Q: The target is a VWA domain-containing protein from Bacillota: MGKQTSDYTFKNNFIIKNMTKSKKNKLNDYYTPDSIFYDKDNEIILEHSSTGDRKVHIGELTQFIEYAINSPNDKKKSLIIFLDGSSKHAPKVEKEHDRLKKYIDDLFIYLNLKYINFIGIVKYSKELNNLDLEILYSKCKKVLERR

The starting design is a 94-residue minibinder: MRDAIDEVVDEALRRLFRLFLRGLIVLFSILDDALRAAGVSDDDRDRLSLDAMRVFRDEIFARPGRPADFSGVENPILRRAAERAYDRVRREEN

Folding the sequences together gives this model.
């Protein structure tokens, strides 16, 4: 039977190799991503989703961008959205990527990208757990990538 | 002197972007509910949401020192959603 990982299980069990998991996920009054990882130079925000609801993913993207452009630190920020589910109604990476790409391309006319390093979307699988950050990036369909 | 002026301008632009981004969250919520209630397909909702975002962006940034004006938006669902989203986030800022 095709079962998906819950948001709760993702929050507790997913790790990025050689990065520190933040003990606090609340970034501001209305933005609490599922998990946050960091090292000296990077802050990686992870969102796990089993829905195809466009306002959820657009909301996560918008909240991330607002956080990044108003950030109190100079770490490079990344967002990775993990889509999960095996049912007929499960979200599809290609469709959600195309949707997010259209919104980002129109938004970035006015945005300073100094602190945004990477935005990507990927189909969740347990084989993605405990990868090096650069390998994890390479598994994503990219919405935005800086060198 | 120039550095102080640059800081004021940068802060004003940052505040305008913040208002716009917060307004987008409200806009998409209101718009998705209205379009779904009107029986609009998922694909058409995506297209209209992108159109609404573009209108919202253009009117907010067209006149930085003046309130945005959505009265020229032809689609009444898009117009009302943009007005409601803008009014809400403007009130919250002040």
């Amino acid at each position: 039977m095709g079962k998906q990982t819950s948001d709760y299980t993702f929050k507790n069990n997913f790790i990025i190799k050689n990065m520190t998991k933040s003990k606090k996920n609340k970034l501001n009054d209305y933005y609490t991503p599922d998990s946050i990882f960091y090292d000296k130079d990077n802050e990686i925000i992870l969102e796990h989703s089993s829905t195809g609801d466009r306002k959820v993913h657009i909301g996560e993207l918008t909240q991330f961008i607002e956080y990044a452009i108003n950030s109190p630190n100079d770490k490079k920020k990344s967002l990775i959205i993990f889509l999960d589910g095996s049912s007929k109604h499960a979200p599809k990476v290609e469709k959600e990527h195309d949707r997010l790409k259209k919104y980002i391309d129109d938004l970035f006319i006015y945005l300073n990208l100094k602190y945004i390093n990477f935005i990507g979307i990927v189909k969740y699988s347990k084989e993605l757990n405990n990868l090096d950050l650069e390998i994890l990036y390479s598994k994503c369909k990219k919405v935005l990538e800086r060198r | 002197m120039r550095d102080a002026i640059d800081e004021v301008v940068d802060e004003a632009l940052r505040r305008l972007f913040r208002l716009f981004l917060r307004g987008l969250i409200v806009l998409f919520s209101i718009l998705d509910d209205a379009l779904r209630a009107a029986g609009v397909s998922d694909d058409d909702r995506d297209r209209l949401s992108l159109d609404a975002m573009r209108v919202f962006r253009d009117e907010i940034f067209a006149r930085p020192g003046r309130p945005a004006d959505f009265s020229g938006v032809e689609n009444p669902i898009l117009r009302r959603a943009a007005e409601r989203a803008y009014d809400r986030v403007r009130r919250e800022e002040n």

Where do they meet?

A: Binder helices 1 and 2 cover a largely hydrophobic patch around target I58, T62, I65, Y103, L107, Y110 and L111. Beside it, binder aspartates meet basic target residues R54, K55, K95 and R99. All structures and outcomes here are computed; none is measured.

Q: What does M53->I do in binder helix 2?

A: It ranks worse. Methionine lies against target Y103 and D106; with isoleucine, no reliable complex emerges. A shorter, branched side chain may fit poorly in this setting.

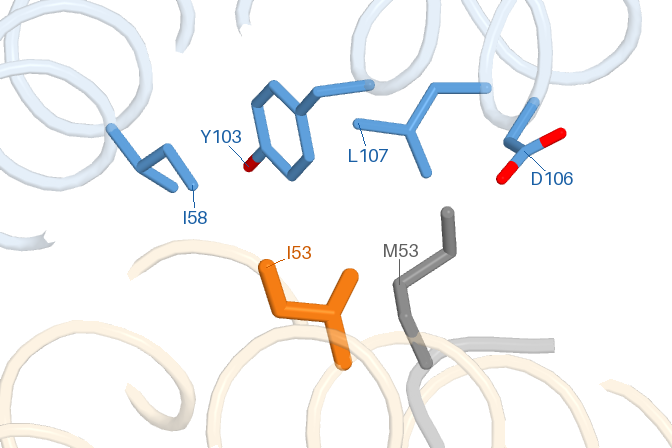
M53->I near target Y103, D106 and L107, with the old side chain gray, the new orange and target residues blue. Dashes in these pictures mark polar contacts in a single prediction; a bond that most other predictions lack is treated as absent in the text.

Q: And D32->R, in helix 1?

A: A predicted loss, with the binder's placement uncertain. Aspartate forms salt bridges with target R54 and K55, despite target D53 nearby. Arginine probably turns that attraction into repulsion.

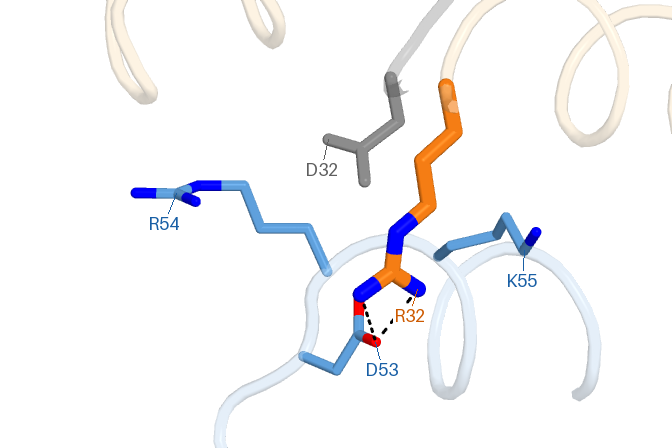
D32->R beside target D53, R54 and K55.

Q: What about L21->H?

A: This variant is predicted to bind more weakly. Leucine rests on target T62, I65 and E66. Histidine yields no dependable pose, perhaps because its rigid, polar ring is awkward there.

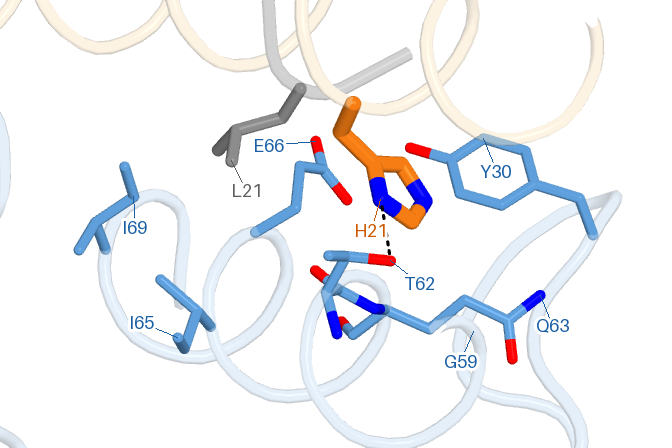
L21->H near target T62, I65 and E66.

Q: How does F28->L + D46->N + R54->H fare?

A: It ranks worse, without a convincing complex. Originally, F28 contacts target I58 and Y103, D46 pairs with target R54 and R99, and binder R54 pairs with target D106. Aromatic bulk and charge go together, so no single substitution can be blamed.

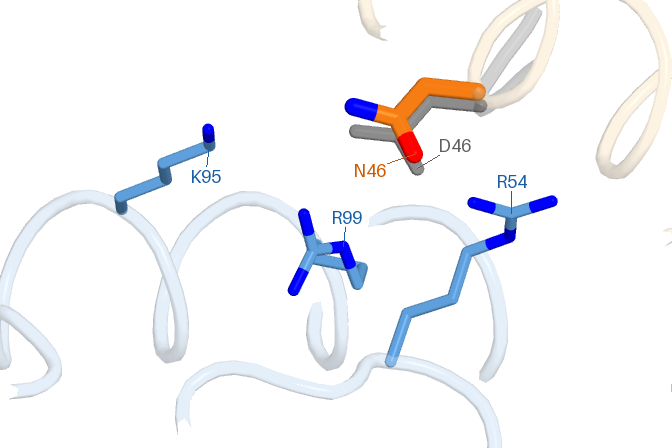
D46->N, overlaid on the earlier pose, near target R54, K95 and R99.

Q: What happens with M53->Y?

A: The ranking hardly moves. Tyrosine keeps contact with target Y103 and hydrogen-bonds to its backbone, but leaves target D106, whose backbone bond to binder R57 also goes. These changes may cancel.

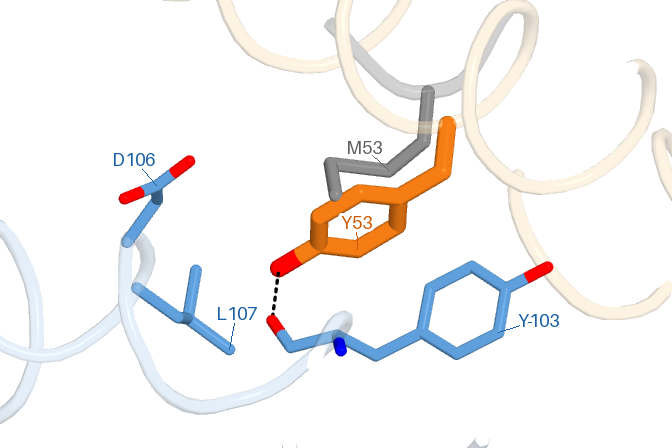
M53->Y beside target Y103, D106 and L107.

Q: And L21->N?

A: Predicted binding is about the same. Asparagine gives up leucine's packing on target I65 and E66 but hydrogen-bonds to T62 and E66, while binder F17 moves against I65 and E66. A small polar group with bonding partners seems tolerable where histidine is not.

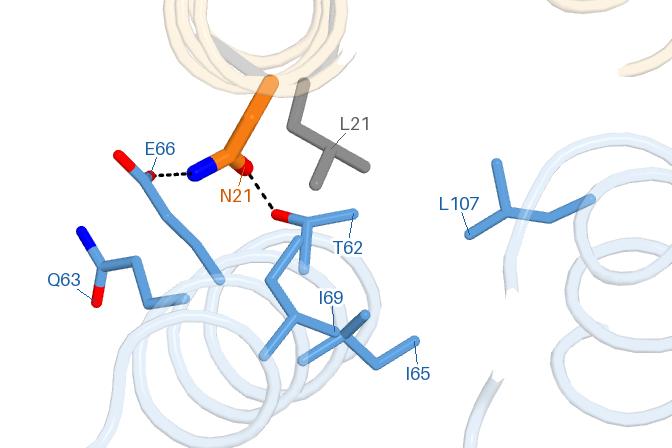
L21->N near target T62, I65 and E66.

Q: What does D46->Y give?

A: A predicted loss, with no settled pose. Tyrosine cannot replace aspartate's salt bridges to target R54 and R99. Both variants that remove this charge rank worse, suggesting it matters.

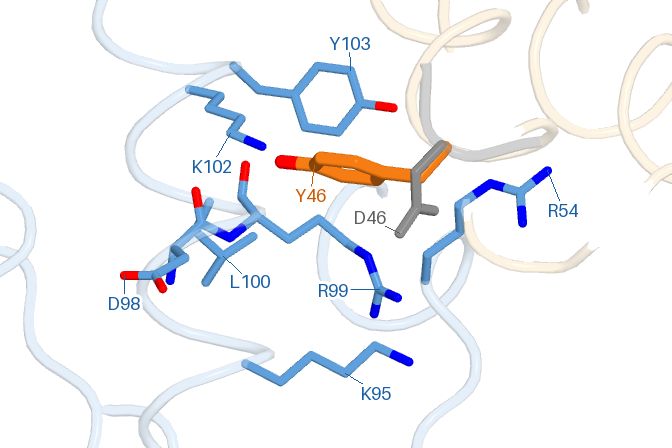
D46->Y, overlaid on the earlier pose, near target R54, K95 and R99.

Q: How about R57->I?

A: It is predicted to bind more weakly, and its docking is unclear. Arginine hydrogen-bonds to the backbone of target D106 and lies along Y110. Isoleucine lacks both the reach and the donor group, a likely explanation.

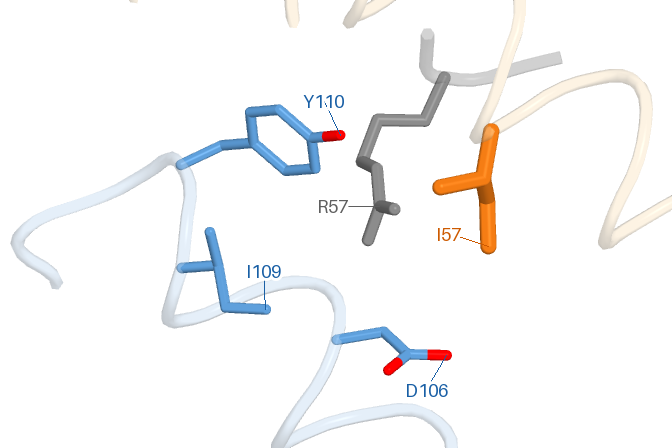
R57->I near target D106, I109 and Y110.

Q: What comes of F17->E?

A: A predicted gain, making this the running best in place of the start. Phenylalanine touches target Y110 and L111; glutamate keeps only L111. However, binder F20 and L21 now reach target F108, and binder L24 meets target L107. Removing the ring may let helix 1 settle against those hydrophobic residues.

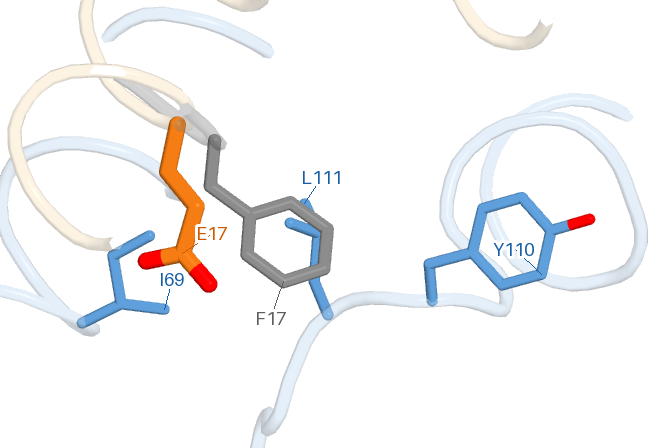
F17->E near target I69, Y110 and L111.

Q: On that background, what does L50->F do?

A: It ranks better and is carried forward. Leucine by now touches only target Y103, whereas phenylalanine spans K102, Y103, D106 and L107. The broad ring probably covers this helical surface more fully. Binder F20 and L21 also pick up target L111.

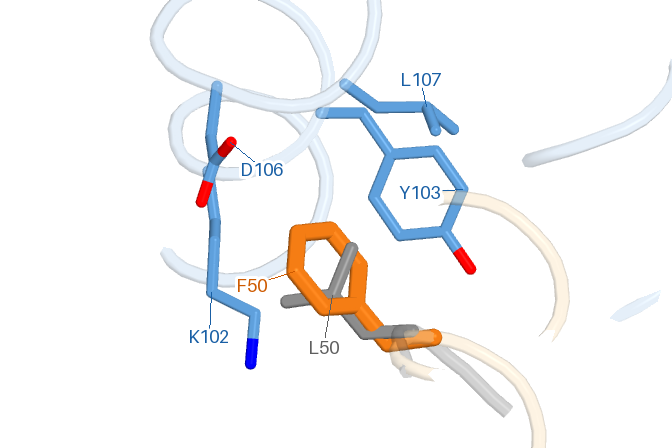
L50->F against target K102, Y103, D106 and L107.

Q: And F20->L + D42->E + F50->I?

A: The predicted loss is large, and no trustworthy pose remains. F20 had covered target L107, F108 and L111, and F50 its helical patch, while D42 only grazed target R54. Losing both rings is a plausible cause, though the substitutions are not separated.

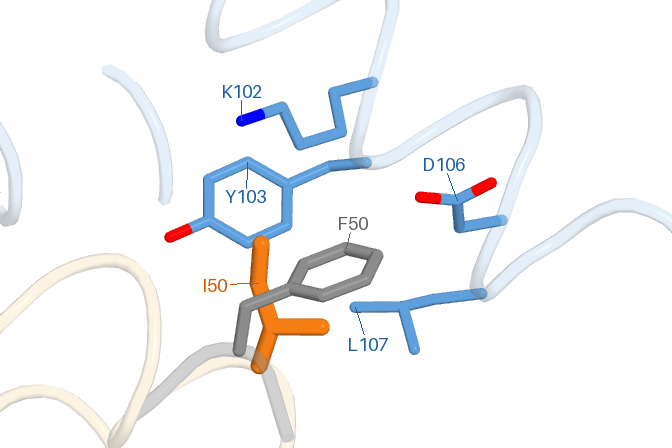
F50->I near target K102, Y103, D106 and L107.

Q: What about I25->F?

A: This variant is predicted to bind more tightly and becomes the running best. Isoleucine contacts target T62 and Q63; phenylalanine instead lies over K55 and G59. Glycine has no side chain, which probably leaves room for the ring. Binder D43 also gains a salt bridge to target K95.

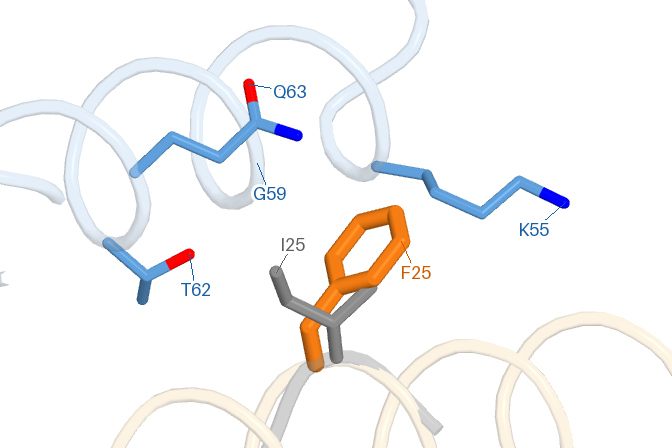
I25->F near target K55, G59, T62 and Q63.

Q: How does M53->I fare in this design?

A: It ranks worse here too. Both side chains touch target Y103 and L107, but elsewhere binder F20 loses target L107, L21 loses target F108, and R18 loses target E66. Other contacts form, including a salt bridge from binder D32 to target R54, but apparently do not compensate.

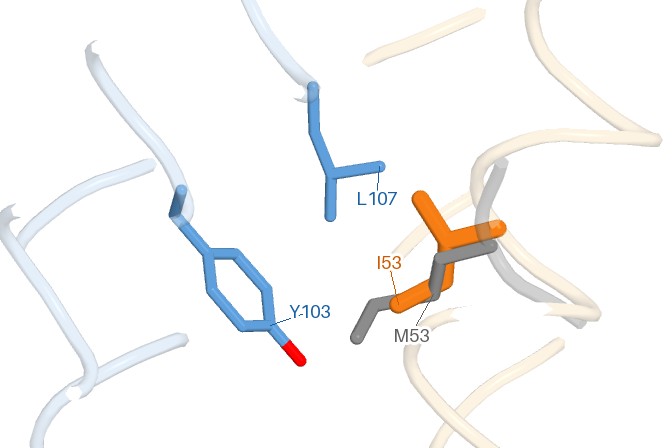
M53->I beside target Y103 and L107.

Q: And E7->R?

A: The prediction is essentially unchanged, so the running best stands. Neither side chain makes lasting contact with the target, which likely explains why reversing the charge matters little.

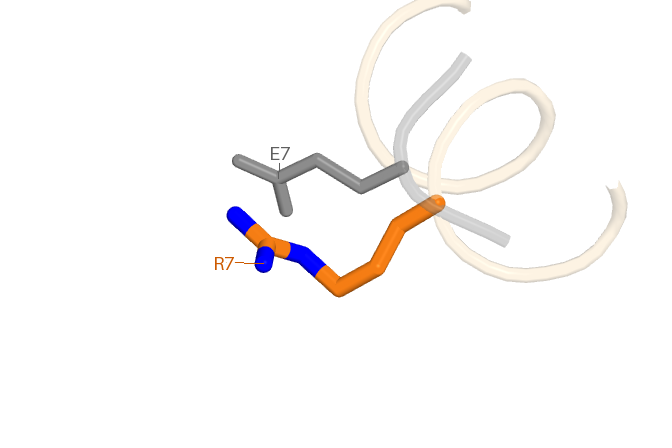
E7->R, with no target residue close enough to draw.

Q: What does R36->E + M53->I + A82->M give?

A: A predicted gain, and all three substitutions enter the running best. R36 only brushes target D53; neither E36 nor position 82, in helix 3, holds a steady target contact. I53 keeps methionine's partners, target Y103 and L107. Binder L24 trades target L107 for Y103, D32 pairs with target R54, and F20 loses target L107 and L111.

Since M53->I alone ranks worse, the gain presumably depends on one or both companions. E36 may suit the basic patch nearby, but the contacts do not settle the cause.

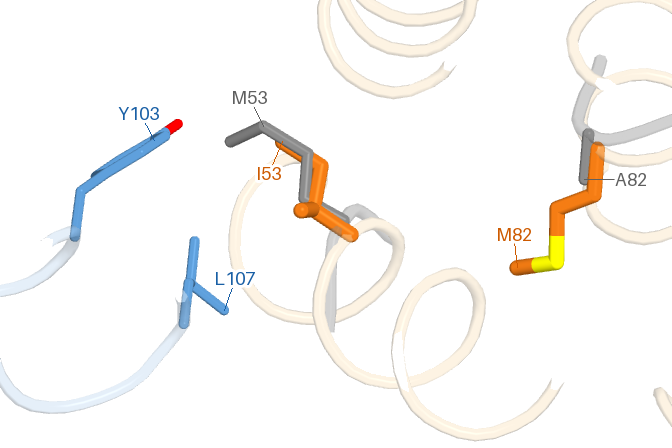
M53->I and A82->M, with target Y103 and L107.

Q: What about F61->L?

A: It is predicted to bind more weakly and is not kept. Phenylalanine rests on target Y110, which leucine fails to hold, probably for lack of reach. Binder E17 also loses a hydrogen bond to the backbone of target N112, and binder R57 trades target I109 for L107.

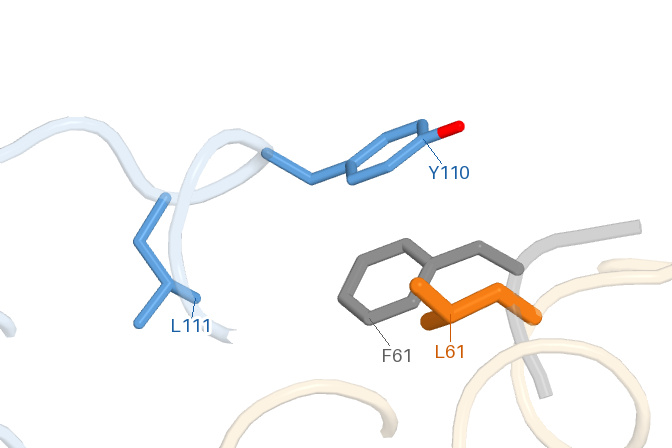
F61->L near target Y110 and L111.

Q: Which design is best overall?

A: The one carrying F17->E + I25->F + R36->E + L50->F + M53->I + A82->M. It ranks far better than the start, with a confidently predicted interface: MRDAIDEVVDEALRRLERLFLRGLFVLFSILDDALEAAGVSDDDRDRLSFDAIRVFRDEIFARPGRPADFSGVENPILRRAMERAYDRVRREEN

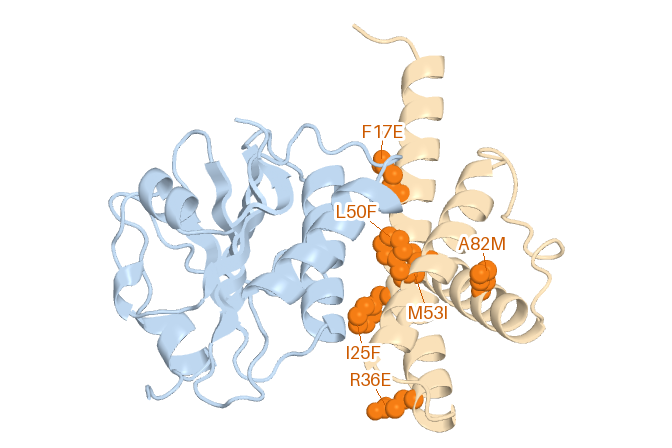
The final complex, target pale blue and binder pale orange, with side chains that differ from the start as orange spheres.

Q: What does this target want from a binder?

A: The predictions favor aromatic rings at binder 25, over target K55 and G59; at 50, along target K102 to L107; and at 61, on target Y110. Binder F20, L21, L24 and F28 supply further hydrophobic packing, though 21 also accepts asparagine. At 17, glutamate is preferred to phenylalanine.

They also favor aspartates at binder 32 and 46, facing the basic patch around target R54, and arginine at 57 to reach the target backbone near D106. The substitutions to avoid are arginine at 32, tyrosine at 46, histidine at 21, shorter hydrophobic side chains at 57 or 61, and isoleucine at 53 without its companion substitutions.